Q: The target is a bacterial thioesterase, and the binder is a nanobody.

Target sequence: MFNSKVTIKSLNKLRNNMVGHVGIEFLEVSEGFIKASMPVDERTTQPFGLLHGGASVVLAETLCSVGALLHIDQEDQVAVGQEINANHIKSVKNGLVYGEAKAIHMGKKTHVWETRIVDEENQLICISRMTVAIITKKK

Starting nanobody, numbered sequentially: QVQLQESGGGLVQAGGSLRLSCAVSGIAVSLLGMYWYRQAPGKQRELVAIIFTEGVIRYADSAKGRFTISRDNTKNTVYLQMDNLKPEDTAVYYCNARRHWDDYWGQGTQVTVSS

In silico complex, binder last:
Amino acid sequence: MFNSKVTIKSLNKLRNNMVGHVGIEFLEVSEGFIKASMPVDERTTQPFGLLHGGASVVLAETLCSVGALLHIDQEDQVAVGQEINANHIKSVKNGLVYGEAKAIHMGKKTHVWETRIVDEENQLICISRMTVAIITKKK
Amino acid sequence: QVQLQESGGGLVQAGGSLRLSCAVSGIAVSLLGMYWYRQAPGKQRELVAIIFTEGVIRYADSAKGRFTISRDNTKNTVYLQMDNLKPEDTAVYYCNARRHWDDYWGQGTQVTVSS
């Protein structure tokens, strides 16, 4: 049950944390879909000046976790990352990358989300899948 | 069926202006991320400008300050206003629409900037 009242403006206000520190900016949110950008600069590069694979995973983790959170009953449930995997396809040395996450499965106990991260030329740089556990809060 | 049709290209002298249009049919343009790309002879295609579904706009460094992307939802059309054109802007310009994991391309329109 997607929260259609959430906007990218409201999501971008909640970046006083790692999401904001690495420069992630939300660009689109809709049912089963979420998109954000992340810079390739000193915040996100590895020692040889290429986008750090772990930074791509931070982007994918962020998209899938927020996506799942927006599709649960937040009064009674929490979304917790259970597993994430990633394959790094192409290196990037500057500019922005764009992550696009789509819900593949939204069950009562688990979500599976897939993220595709592309460069400014729309070339695939990373593909990632994340399992999110949906846990009922104790009352 | 989603279709994109570019128009507005042509020959212009350096310092001049052109306005490119991308007419969209088959889906409301408000549901699409809209992109302009260009490809000069012998070069790779490069991003020029983006307008996302929520209205966020991004420009390539080569376009900043000279080009303006906009969207008219009532005409279901996206525009690229190109000012202070330079010979280096000579290219085929393509519009591209994306919705989630689907993407669509126009046929392109030629822009030629003479010195």
């Amino acid at each position: 049950m997607f929260n259609s009242k959430v906007t990218i403006k409201s999501l971008n206000k909640l970046r006083n944390n790692m999401v904001g520190h690495v420069g992630i900016e939300f660009l689109e949110v809709s049912e089963g879909f979420i998109k954000a950008s992340m810079p390739v600069d000193e915040r996100t590069t590895q020692p040889f000046g290429l986008l750090h694979g772990g930074a791509s995973v931070v982007l994918a983790e962020t998209l899938c976790s927020v996506g799942a959170l927006l599709h649960i009953d937040q009064e009674d449930q929490v979304a917790v990352g259970q597993e994430i995997n990633a394959n790094h396809i192409k290196s990037v040395k500057n500019g922005l990358v764009y992550g696009e996450a789509k819900a593949i499965h939204m069950g009562k106990k688990t979500h599976v989300w897939e993220t595709r991260i592309v460069d400014e030329e729309n070339q695939l740089i990373c593909i990632s899948r994340m399992t999110v556990a949906i846990i009922t809060k104790k009352k | 069926q989603v279709q994109l049709q570019e128009s507005g290209g042509g020959l212009v002298q350096a310092g001049g202006s052109l306005r490119l249009s991308c007419a969209v049919s088959g889906i409301a343009v408000s549901l699409l991320g809209m992109y302009w790309y260009r490809q000069a002879p012998g070069k790779q295609r490069e991003l020029v400008a983006i307008i996302f579904t929520e209205g966020v706009i991004r420009y390539a460094d080569s376009a900043k300050g000279r080009f303006t992307i906009s969207r008219d939802n009532t005409k279901n059309t996206v525009y690229l206003q190109m000012d202070n054109l330079k010979p280096e802007d000579t290219a085929v310009y393509y519009c591209n629409a994306r919705r989630h994991w689907d993407d669509y391309w126009g046929q392109g329109t030629q822009v030629t900037v003479s010195s």

All structures and effects on binding here are computed by a model, not measured.

What happens with Arg58Leu in the nanobody's CDR2?

A: Arg58 forms a salt bridge with the target's Glu25 and a hydrogen bond to its Ser37. The variant ranks far worse than the starting design, which remains the current lead. The model cannot place it reliably on the target, probably because leucine supplies neither the charge nor the hydrogen bond.

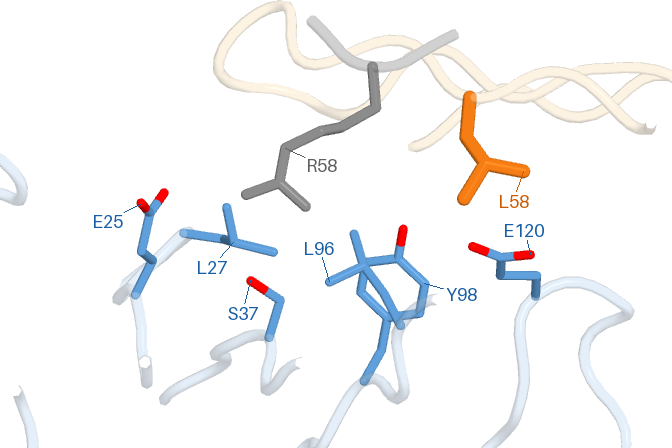
Arg58Leu near target Glu25 and Ser37, with the old side chain in gray, the new one in orange and target residues in blue. The close-ups each come from a single predicted structure, whose polar contacts are dashed; only those that persist from model to model count as bonds in the text.

Q: What about Asp103Gln in CDR3?

A: Asp103 only grazes the target's Asn122. The substitution is predicted to be advantageous, and this variant becomes the current lead. Gln103 hydrogen-bonds to Asn122, plausibly because its longer, neutral side chain reaches further. Elsewhere, binder Phe52 stops packing against target Lys35, and binder Trp101 against target Ile104.

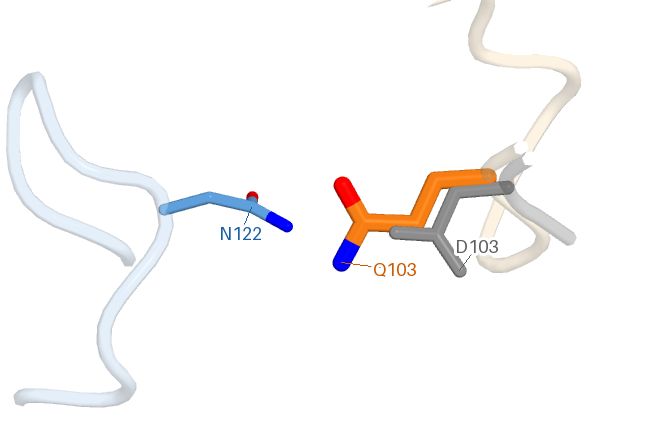
Asp103Gln beside target Asn122.

Q: How does Tyr35Pro in CDR1 fare?

A: Tyr35 hydrogen-bonds to the target's Lys35. By the model, the proline variant is much less likely to bind than the current lead. No dependable binding arrangement emerges. Proline lacks the hydroxyl and may also distort the nanobody's strand, so either effect could be responsible.

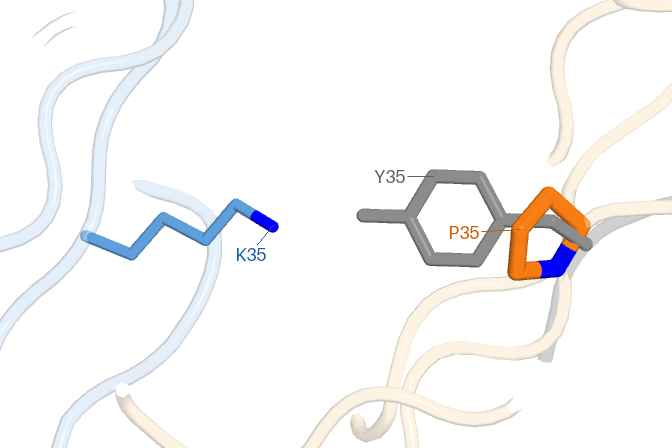
Tyr35Pro beside target Lys35.

Q: And Glu54Tyr in CDR2?

A: Glu54 rests against the target's Ile8 and hydrogen-bonds to its backbone. Tyrosine ranks far lower and is not kept. The modelled complex becomes uncertain, perhaps because the bulky ring cannot fit where glutamate meets this helix.

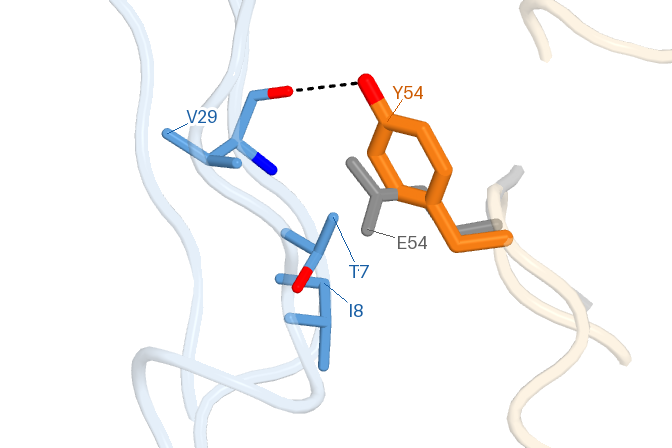
Glu54Tyr with target Thr7, Ile8 and Val29.

Q: What does Trp101Gln do in CDR3?

A: Trp101 lies against the target's Lys102, Glu114 and Arg116 and hydrogen-bonds to the backbone of its Glu100. Replacing it is predicted to be severely damaging, so the current lead stands. The variant has no convincing placement. Glutamine can donate a hydrogen bond, but presumably cannot cover those long side chains as the broad indole ring does.

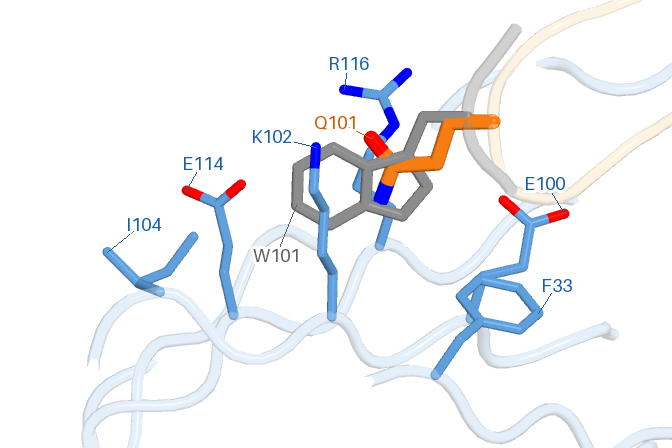
Trp101Gln among target Glu100, Lys102, Glu114 and Arg116.

Q: What about Arg98Tyr, also in CDR3?

A: Arg98 touches and hydrogen-bonds to the target's Asn122, while sitting near the like charge of target Lys35. The variant ranks far worse and is dropped. The model cannot settle on a complex. Tyrosine would remove the repulsion, but its rigid, neutral ring may be a poor fit for this polar spot.

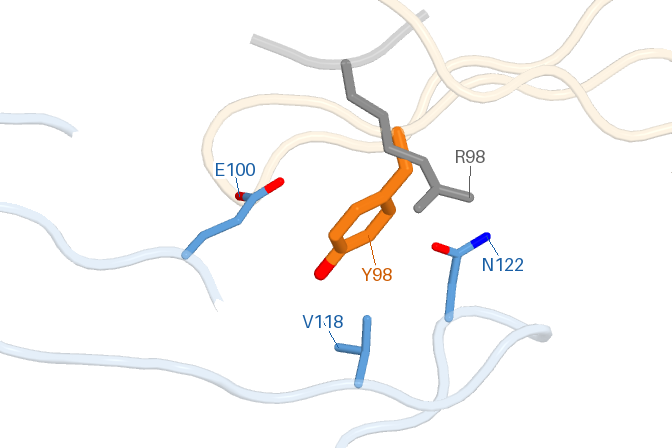
Arg98Tyr with target Glu100, Val118 and Asn122.

Q: And Arg98Lys at the same position?

A: This replaces the same arginine, bonded to target Asn122 and close to target Lys35. Lysine ranks higher and joins Gln103 in the current lead. It keeps the Asn122 contacts and adds a salt bridge to target Glu100. Lys35 is still nearby, so the new charge pair is a likelier explanation than relief of repulsion.

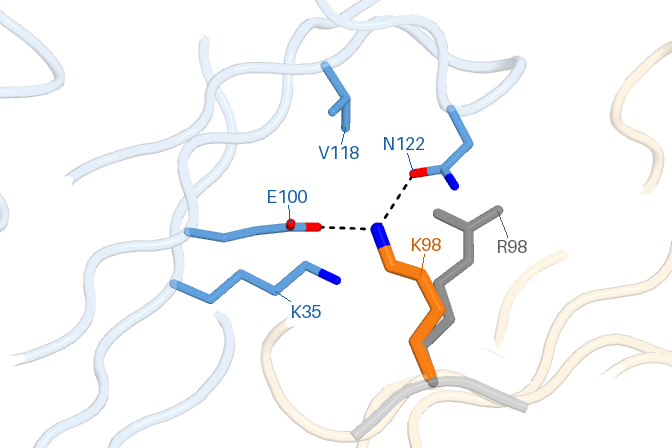
Arg98Lys with target Lys35, Glu100 and Asn122.

Q: What comes of Ala28Ser in CDR1?

A: Ala28 has no consistent contact with the target. Serine is predicted to be tolerated, ranking about the same, and the current lead is unchanged. It does not engage the target either, and the loss of packing between binder Leu47 and target Glu120 seems to matter little.

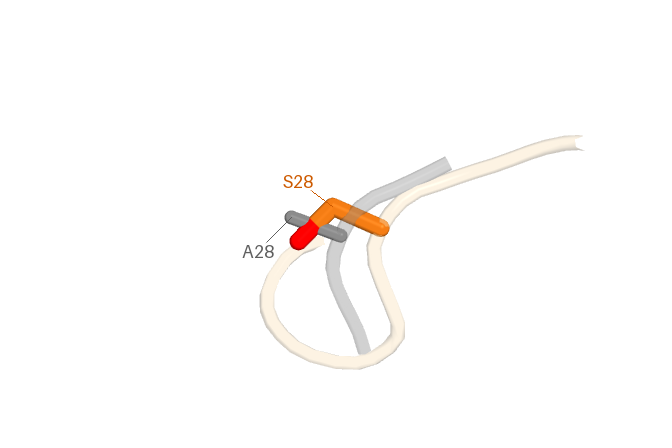
Ala28Ser, with no target residue close enough to draw.

Q: How does Glu54Phe compare?

A: Glu54 still meets target Ile8 through packing and a hydrogen bond to its backbone. The model finds this variant much less likely to bind, so glutamate stays. No reliable pose is found. Phenylalanine's side chain cannot form that bond, and its bulk may be a problem too.

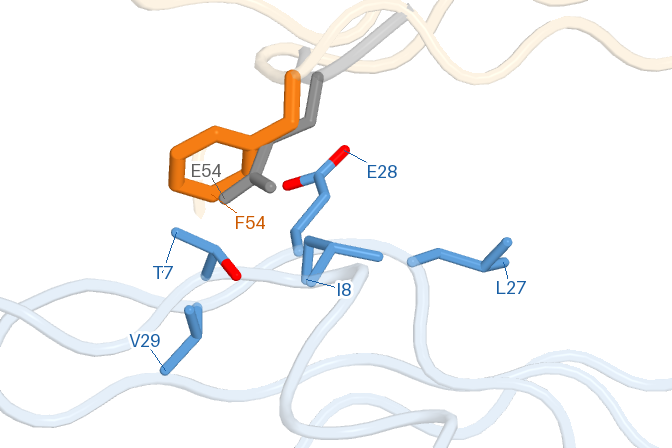
Glu54Phe with target Ile8, Leu27, Glu28 and Val29.

Q: And Glu54Asp?

A: The same contacts with target Ile8 are in play. Aspartate ranks far lower than the current lead and is set aside. Its position on the target is unresolved. Since it keeps the charge but is one carbon shorter, glutamate's reach and shape appear to matter.

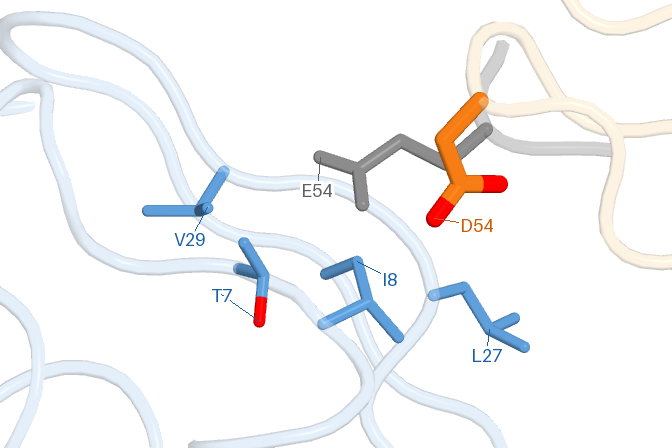
Glu54Asp with target Thr7, Ile8, Leu27 and Val29.

Q: What does Glu54Tyr do now that the binder carries Lys98?

A: Glu54 contacts target Ile8 and its backbone as before. The substitution is again predicted to be severely damaging and is not kept. The complex is once more uncertain, suggesting that the gain at binder position 98 cannot make up for it.

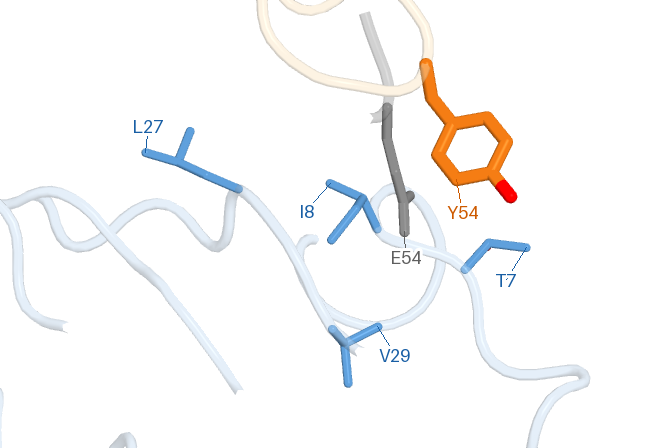
Glu54Tyr near target Thr7, Ile8, Leu27 and Val29.

Q: What about Gly33Ser in CDR1?

A: Gly33 makes no lasting contact with the target. The serine variant ranks better and becomes the current lead. Ser33 brushes target Glu28 and Lys35, while target Asn122 gains a hydrogen bond from binder Tyr37 and packing from binder Gln103. Binder Glu54 loses its bond to the backbone of target Ile8, so that bond alone may not explain the preference for glutamate. Serine may help by subtly shifting how the nanobody sits.

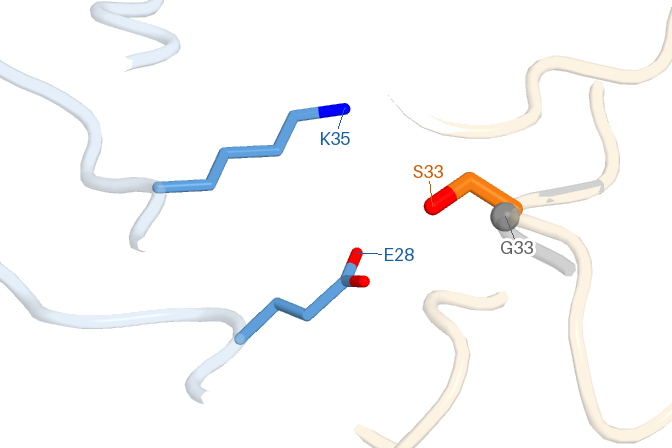
Gly33Ser with target Glu28 and Lys35.

Q: How does His100Ile in CDR3 fare?

A: His100 leans against the target's Phe33. With isoleucine, binding is much less likely by the model, and histidine is retained. The variant cannot be positioned with confidence. A flat ring may suit Phe33 better than a branched side chain does.

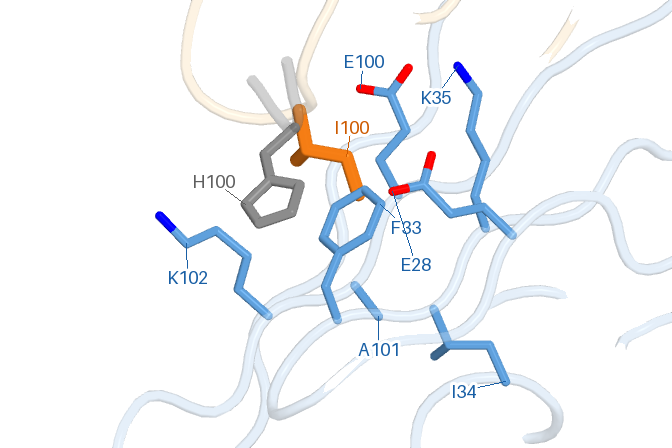
His100Ile laid onto the earlier design's pose, near target Phe33, Lys35 and Glu100.

Q: What happens with Arg58Tyr?

A: Arg58 pairs with target Glu25, hydrogen-bonds to target Ser37 and here also touches target Leu96. Tyrosine ranks far worse and is discarded. As with leucine, no trustworthy complex results, which points to a need for a long, positive side chain opposite Glu25.

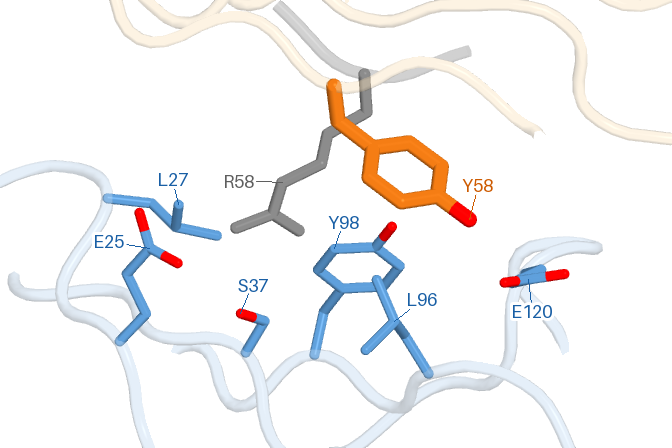
Arg58Tyr with target Glu25, Ser37 and Leu96.

Q: And Trp101Phe?

A: Trp101 covers the target's Lys102, Glu114 and Arg116 and bonds to the backbone of its Glu100. The substitution is predicted to be strongly damaging, so tryptophan stays. Phenylalanine packs against all of these residues but has no ring NH for the hydrogen bond. Binder Ser33 gains a hydrogen bond to target Glu28, while target Asn122 loses its bond with binder Tyr37 and its packing with binder Lys98 and Gln103. Taken with the glutamine result, this suggests the site needs both a large ring and a donor.

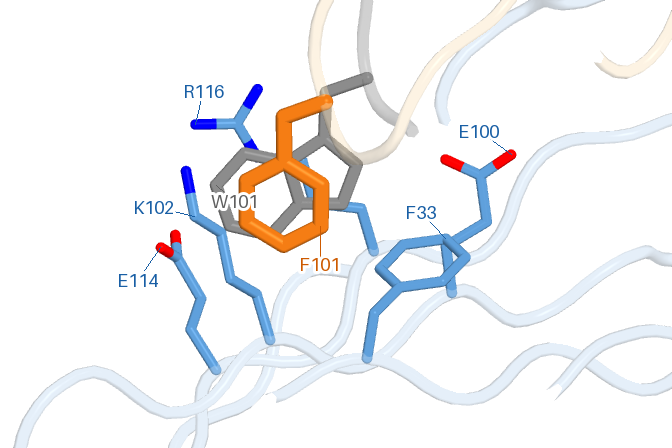
Trp101Phe among target Glu100, Lys102, Glu114 and Arg116.

Q: What does Asn96Ser do in CDR3?

A: Asn96 makes only glancing contact with target Asn122. This variant is more likely to bind, by the model, and takes over as the current lead. Ser96 has no regular target contact, and binder Tyr37 loses its hydrogen bond to Asn122. The contacts do not explain the gain.

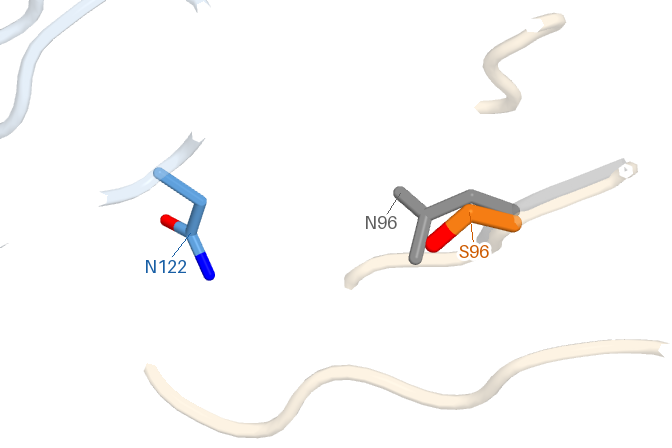
Asn96Ser near target Asn122.

Q: What about Leu32Ala in CDR1?

A: Leu32 does not consistently touch the target. The variant ranks about level with the current lead and is not adopted. Alanine also stays out of contact. Target Asn122 gains a hydrogen bond with binder Tyr37 and loses one with binder Gln103, changes that may offset each other.

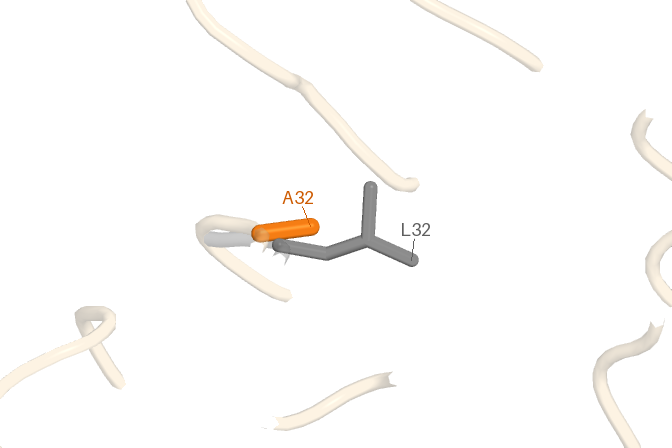
Leu32Ala, with no target residue near enough to show.

Q: And Ser30Glu in the same loop?

A: Ser30 has no stable partner on the target. Glutamate is predicted to be tolerated, with essentially no change in rank, so the current lead stays. It finds no partner either, which probably explains why the added charge matters so little.

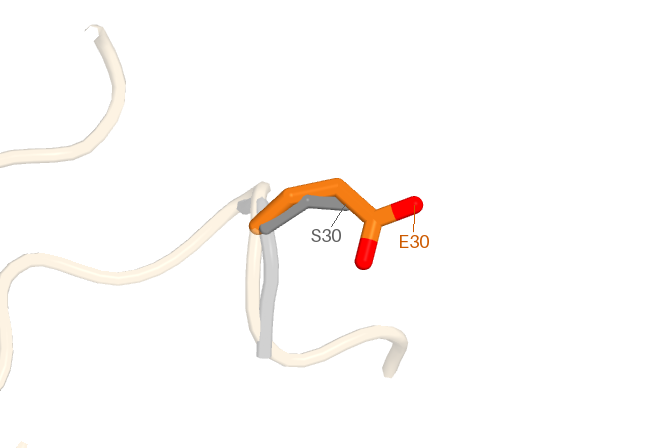
Ser30Glu, with no target residue within drawing range.

Q: Which design is best overall?

A: The one carrying Gly33Ser/Asn96Ser/Arg98Lys/Asp103Gln. It ranks far better than the starting nanobody, and its interface is predicted with confidence.

Its sequence is: QVQLQESGGGLVQAGGSLRLSCAVSGIAVSLLSMYWYRQAPGKQRELVAIIFTEGVIRYADSAKGRFTISRDNTKNTVYLQMDNLKPEDTAVYYCSAKRHWDQYWGQGTQVTVSS

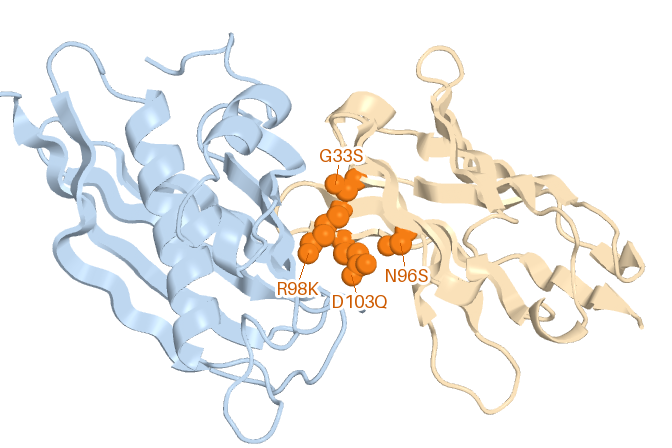
The whole final complex, with the target in pale blue, the binder in pale orange and side chains that differ from the start as orange spheres.

Q: What does this target want from a binder?

A: The predictions favor well-placed charges and rings across a site made mostly of strands. In CDR2, they favor Arg58 opposite target Glu25, and a full-length glutamate at position 54, which in the best design packs against target Ile8 and bonds to the backbone of target Val29. In CDR1, they favor Tyr35 bonding to target Lys35.

In CDR3, the preferred residues are Lys98 bridging to target Glu100, His100 against target Phe33, and Trp101, offering both a broad surface and a hydrogen bond donor. Binder Gln103 and Lys98 both hydrogen-bond to target Asn122. Serine is favored at binder positions 33 and 96, despite little direct contact.

The modelled interface also includes binder Phe52, Thr53 and Val56 around target Leu27 and Glu28, and the binder's framework residues Tyr37 and Leu47 against target Glu120 and Glu121, though no variant tests them.

The predictions argue against removing the positive charge at binder position 58, shortening the side chain at 54, putting an aromatic ring at 54 or 98, introducing proline at 35 or isoleucine at 100, and shrinking Trp101. The substitutions at binder positions 28, 30 and 32 are predicted to be tolerated but bring no gain.